Client: Which surface of the target does this binder cover?

Consultant: The target is a bacterial cupin, and the 85-residue helical minibinder lies across several of its strands and neighbouring loops, a surface mixing charged and hydrophobic side chains.

Client: Here is the target sequence: MIHRAKDLKCEIREKMRGGNGKVKIEHFWEAGKDLKAKTRLCAKLTLEPGDSIGFHTHDNEEEVYIITRGEAEAEDNGKTEKLFPGDTILTGGGAGHSIKSVGKEPLEVIAVIHCYQ

And here is the starting binder: NLAALYAKNPDALTPADKADRTRLRRGLNRMMQRDARPYIRQLRRIDRQLARTSSRRTRAALLDESARVFGRVLEVRAKYGLNGI

Predicted starting complex, target first:
């Protein structure tokens, strides 16, 4: 199956996980419809400079973030690090993370959540 | 409540606020898992059937059913506010 970038299902969520501002979510494929695996998110996230997803945990699941554009400041396992395009984060099994757009460009992240059950 | 904690400025959260947020989220996750249990059991049954089938048509039908049942789990997650990213 091929999905054209212009046809992606788009939503905007505000104050995600207690964060600042907005997150634009462009779903590459819909969970529980297109995706046959236990993947509950497969999307591109866009955060304008200064916007964030607040700290949260992933229980019985794991999330991959892949930075594709912009600059991020992320908390992972109690450590805060600056991230650039090509960098990745894996968080799961009860661990938590947060992410903030800190550059001049919008932060773009590919996000995938795999549920363990 | 968890919504009130998320409405606060993230920089203003105390260590006690953060601990409450974690405790409340864990409680919501437990309730979600309890309500989703019939669907999770159904997903496990479908996984066992997939492991035993050699039919392409039967495999495709089982995968479609698995996706629909997983959609029900996602609806239960959303009921408890656990559909975040």
């Amino acid at each position: 199956m091929i999905h054209r970038a212009k046809d992606l299902k788009c939503e905007i969520r505000e104050k995600m996980r207690g964060g600042n501002g907005k997150v634009k979510i462009e779903h590459f494929w819909e969970a529980g419809k297109d995706l046959k695996a236990k993947t509950r998110l497969c999307a591109k996230l866009t955060l304008e400079p200064g916007d964030s997803i607040g700290f949260h945990t992933h229980d019985n699941e794991e999330e991959v973030y892949i930075i594709t554009r912009g600059e991020a400041e992320a908390e992972d396992n109690g450590k805060t690090e600056k991230l650039f395009p090509g960098d990745t984060i894996l968080t799961g099994g009860g661990a938590g993370h947060s992410i903030k757009s800190v550059g001049k460009e919008p932060l773009e992240v590919i996000a995938v959540i795999h549920c363990y059950q | 409540n968890l919504a009130a904690l998320y409405a606060k400025n993230p920089d203003a959260l105390t260590p006690a606020d953060k601990a409450d947020r974690t405790r409340l989220r864990r409680g919501l996750n437990r309730m979600m898992q309890r309500d989703a249990r019939p669907y999770i059991r159904q997903l496990r049954r479908i996984d066992r059937q997939l492991a035993r089938t050699s039919s392409r048509r039967t495999r495709a039908a089982l995968l479609d059913e698995s996706a629909r049942v997983f959609g029900r789990v996602l609806e239960v997650r959303a009921k408890y506010g656990l559909n975040g990213i």

Consultant: All structures and outcomes here come from comparing computed models, not from measurements. Each mutant is judged against the working design, meaning the best so far.

Client: Would I85P likely compromise the binder's hold?

Consultant: Unlikely; the predicted hold tightens greatly. The terminal isoleucine rests against the target's M16, I25, L41, L45 and I53. Proline keeps all but I53, and its backbone hydrogen-bonds to target R17 instead of H56. Elsewhere, binder P10, D11 and K18 gain contacts with target G19, K100 and F55. The rigid ring may settle the tail in this hydrophobic pocket. I85P enters the working design.

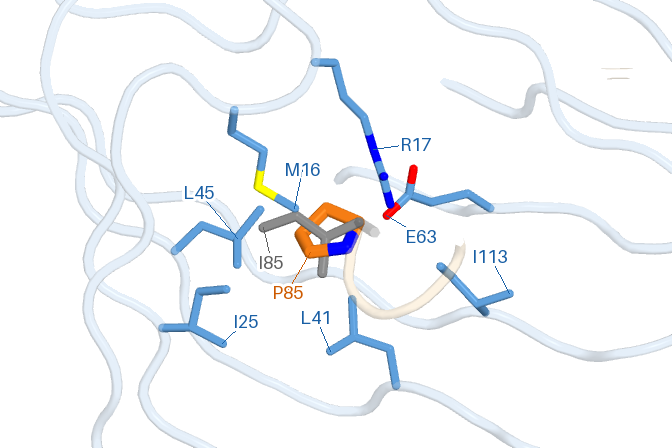
I85P, with the old side chain gray, the new one orange, and target residues including M16, I25, L41 and L45 blue. Each close-up shows one of several predicted models, with close polar atoms joined by dashes; the description keeps to bonds found in a majority of the models.

Client: Summarise the binding consequence of R21Y.

Consultant: Reduced binding is predicted, so arginine stays. Its hydrogen bonds to the target backbone at R17 and F55 give way to tyrosine packing against F55. Binder R25 also loses target H56 and T57, suggesting that the bulky ring disturbs its neighbour.

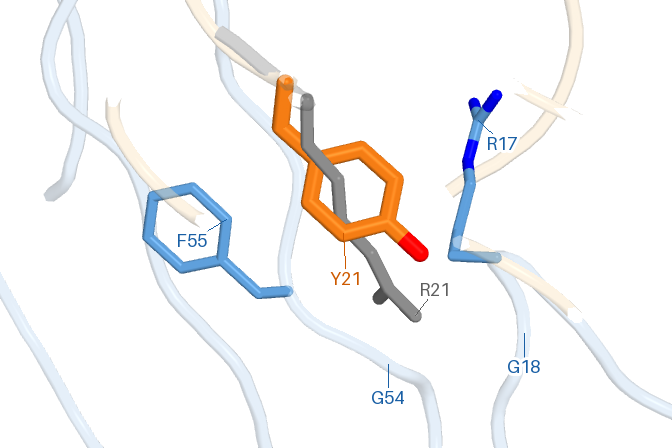
R21Y beside target R17, G18, G54 and F55.

Client: Is the N83D mutant predicted to bind more strongly?

Consultant: Yes, it is, and the mutation is kept. This tail residue retains its backbone hydrogen bond to target R17 and adds a salt bridge to R13. A negative charge plausibly suits these arginines, though contacts also shift elsewhere.

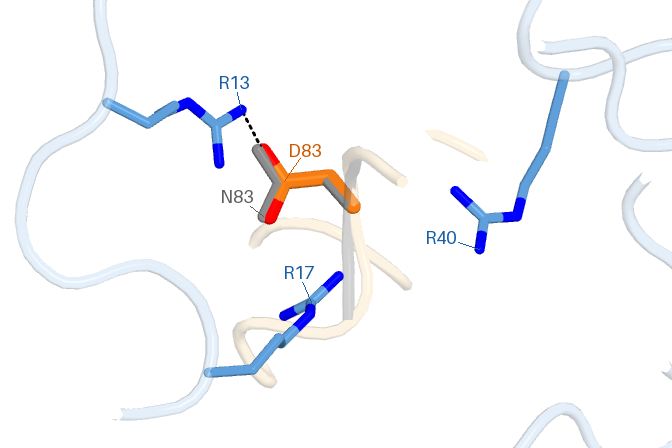
N83D with target R13, R17 and R40.

Client: How's binding affected by L82I?

Consultant: Very negatively in the model, so leucine stays. Both side chains only graze target R17 and R40, and the contacts don't explain the drop.

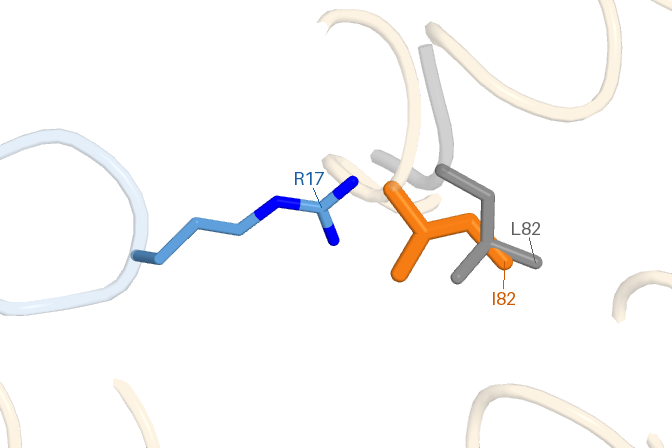
L82I near target R17.

Client: Sort R26Q into one of three bins: stronger binder, weaker binder, or no change.

Consultant: No change is predicted, so it isn't adopted. Arginine in the second helix forms a salt bridge with target D59 and hydrogen-bonds to the G94 backbone. Glutamine hardly reaches D59, but binder N29 now meets it, perhaps compensating.

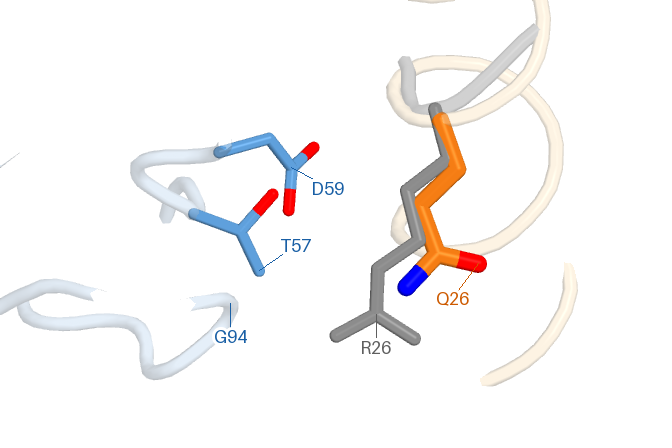
R26Q with target T57, D59 and G94.

Client: Is R44H neutral as far as binding goes?

Consultant: Yes, it is computed to be neutral. Histidine gives up arginine's hydrogen bond to Q117, the last residue of the target chain, so that bond seems to matter little. Arginine remains.

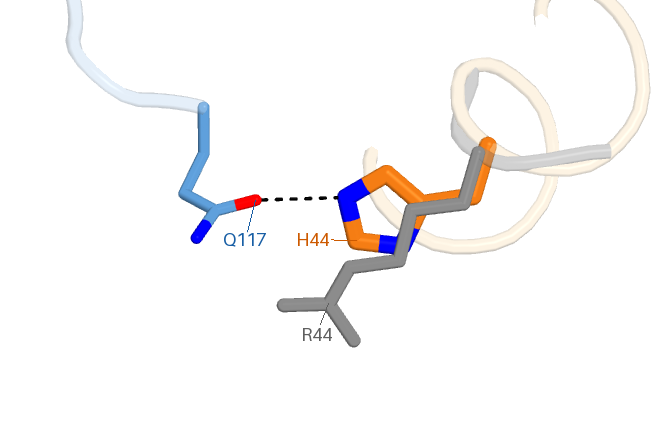
R44H beside target Q117.

Client: Would P85W likely loosen the hold?

Consultant: Yes, the predicted loss is large, and proline stays. Tryptophan still meets target M16, I25 and L41 and adds R13, but loses the working design's contacts with L45 and I53 and its backbone bond to R17. It is probably too big to sit properly in the pocket.

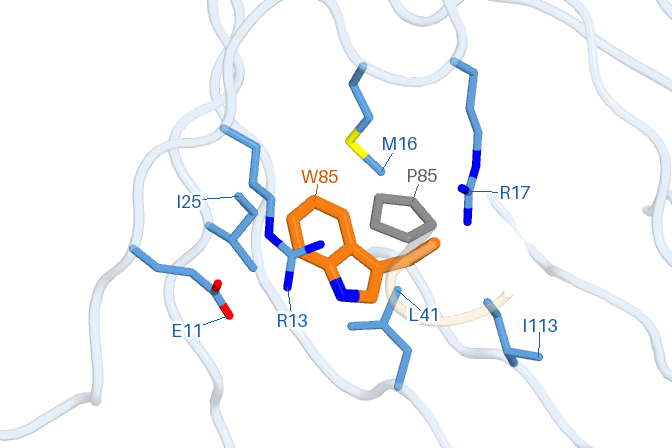
P85W among target R13, M16, I25 and L41.

Client: Sum up what A7S does to binding.

Consultant: Predicted binding is unaltered. Alanine in the first helix only brushes target K15, and serine finds no lasting partner for its hydroxyl. Alanine is retained.

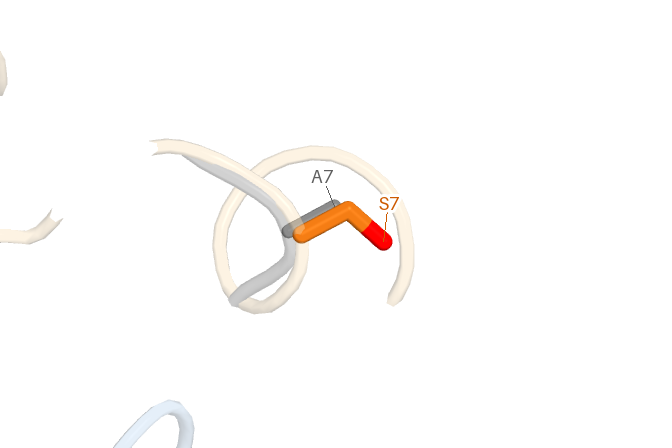
A7S, with no target residue close enough to draw.

Client: Is I40L expected to bind more strongly?

Consultant: No, it appears comparable in the model. Either isomer sits in the second helix just within reach of target Q117, with little to gain or lose. The working design is unchanged.

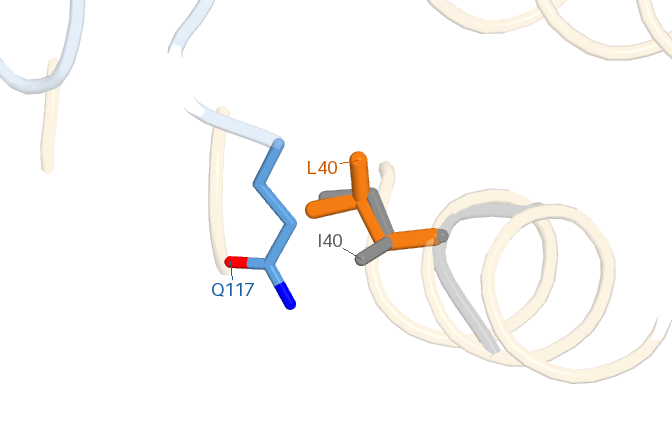
I40L near target Q117.

Client: How does Y6Q affect binding?

Consultant: Very negatively, by prediction, so it is dropped. Tyrosine in the first helix lies against the target loop at R17 and G18, whereas glutamine keeps only G18, and the contacts of binder R25 and R26 change too. A broad aromatic face likely covers this loop better than a flexible amide.

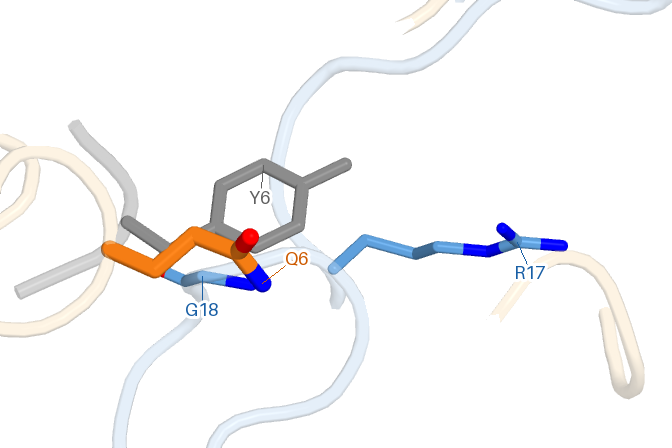
Y6Q against target R17 and G18.

Client: Where does R25Q fall: stronger, weaker, or no change?

Consultant: No predicted change, and arginine stays. Glutamine removes a positive charge near target R17 and R40, still touches H56, and hydrogen-bonds to the backbone of F55 instead of T57. Relieving that repulsion brings no evident net benefit.

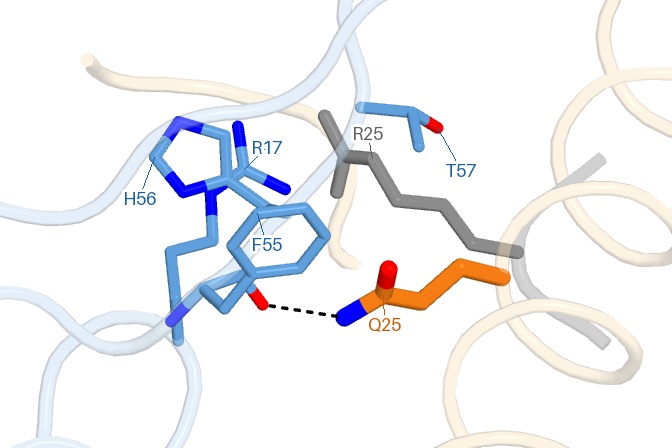
R25Q with target R17, F55, H56 and T57.

Client: Is Y6R a neutral mutation?

Consultant: No, it is predicted to be highly detrimental. Tyrosine's packing against target R17 and G18 dwindles to a glancing touch on R17, and binder A67 loses target K36. Like charges may contribute, but since glutamine also fares badly, the missing ring is the simpler inference. Tyrosine stays.

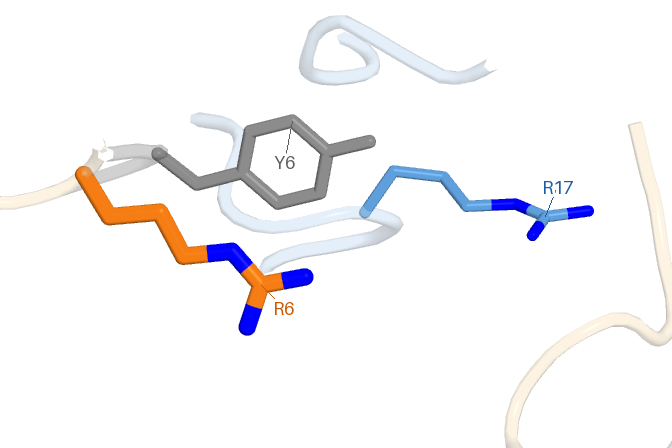
Y6R near target R17, with the old binder laid onto the new pose.

Client: Would L43V compromise the hold?

Consultant: Unlikely; the modelled hold stays about the same. Valine, though shorter, still leans on target K38, while binder F70 loses target T39 at no apparent cost. Leucine is retained.

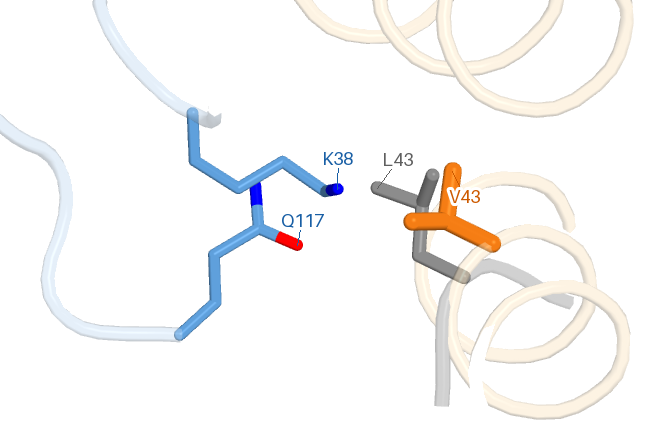
L43V with target K38 and Q117.

Client: Summarise the effect of R21I on binding.

Consultant: Enhanced binding is predicted, and it joins the working design. Here arginine only packs against target F55, as isoleucine does. Binder P10, D11 and K18 regain contacts with target G19, K100 and F55 that lapsed with N83D, while binder R26 loses target D59 and G94. A compact hydrophobic side chain may seat the helix on F55 better than arginine or tyrosine.

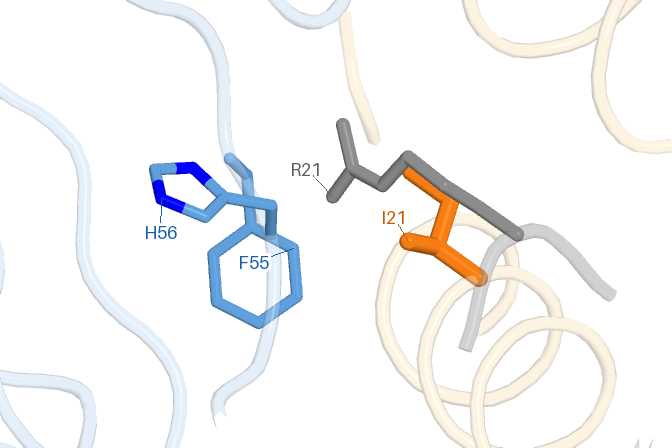
R21I beside target F55 and H56.

Client: Is R77Y predicted to bind more tightly?

Consultant: No, it looks comparable and is left out. Tyrosine in the third helix still lies against target R40. It sheds arginine's repulsion with R40 but also the salt bridge to target E61, and these may cancel.

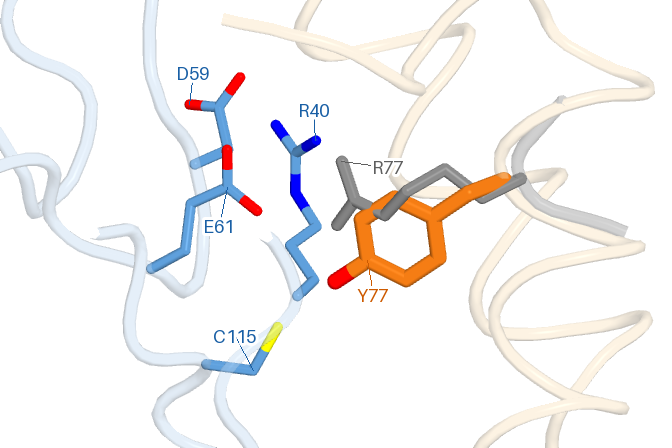
R77Y with target R40, D59, E61 and C115.

Client: With I21 in the binder, how's binding affected by R25Q?

Consultant: It isn't, really, according to the prediction. Glutamine preserves the packing against target H56 and the hydrogen bonds to T57, without placing a charge near R17. Either polar side chain seems to serve, and arginine remains.

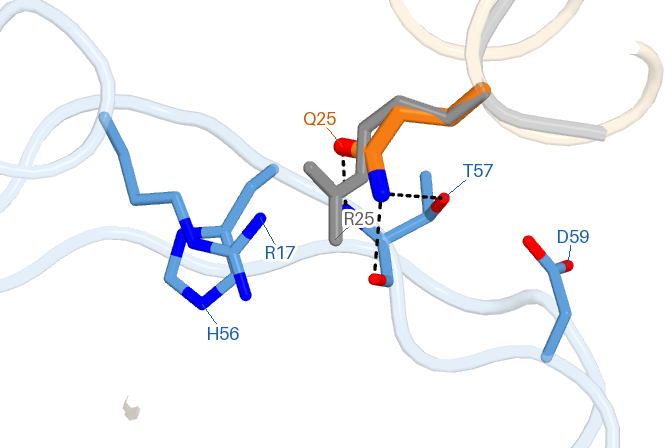
R25Q with target R17, H56, T57 and D59.

Client: Which bin does D11Q go in: stronger, weaker, or no change?

Consultant: No change is expected, so aspartate stays. This loop residue trades its salt bridge with target K100 for a faint contact. Such pairs often add little where water competes for the charges.

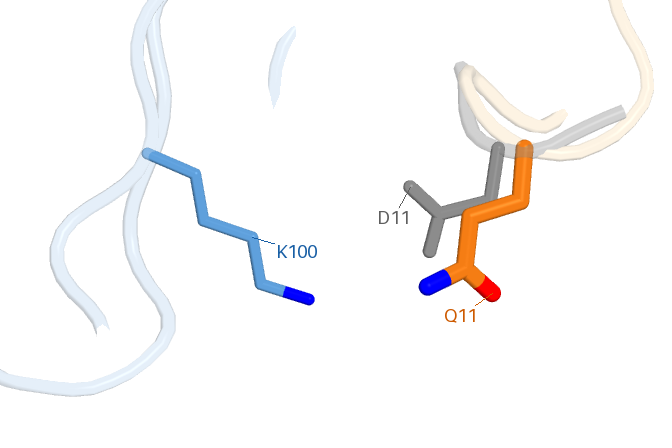
D11Q beside target K100.

Client: Is Q33N neutral for binding?

Consultant: Yes, neutral in the model, and it isn't carried forward. Glutamine skims target N60 and Q117, and the shorter asparagine skims only N60, so little is at stake.

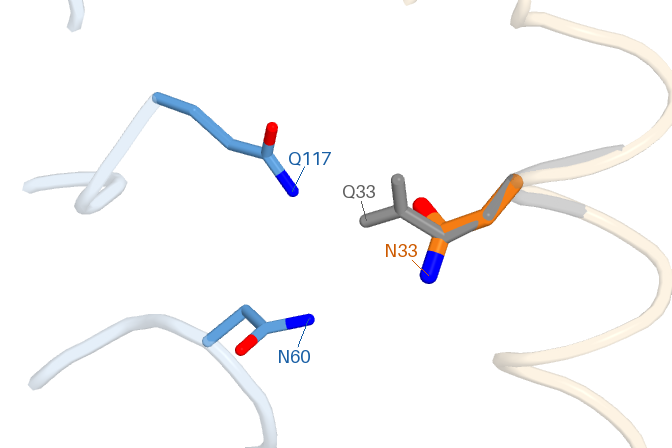
Q33N near target N60 and Q117.

Client: Which design comes out best overall?

Consultant: The one combining I85P, N83D and R21I, predicted to bind far better than the start, with a confidently modelled interface.

Its sequence is: NLAALYAKNPDALTPADKADITRLRRGLNRMMQRDARPYIRQLRRIDRQLARTSSRRTRAALLDESARVFGRVLEVRAKYGLDGP

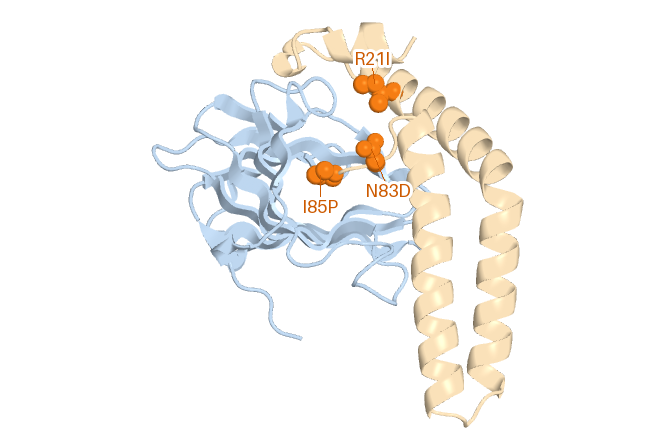
The whole final complex, with the target pale blue, the binder pale orange, and side chains that differ from the start as orange spheres.

Client: So what does this target want from a binder?

Consultant: The predictions favor a tail with proline at 85 for the target's pocket of M16, I25, L41 and L45, aspartate at 83 facing target R13, and leucine at 82, for reasons the contacts leave open. They also favor tyrosine at binder position 6 over target R17 and G18, and isoleucine at 21 against target F55.

Binder F70 and L74 supply hydrophobic packing around target R40, and binder D47 and D64 pair with target K38 and K36, though no mutant tests these four. Binder positions 7, 11, 25, 26, 33, 40, 43, 44 and 77 tolerate the single substitutions tried, even some that remove a salt bridge. The predictions argue against tryptophan at 85, tyrosine at 21, isoleucine at 82, and trading the ring at 6 for a flexible polar side chain.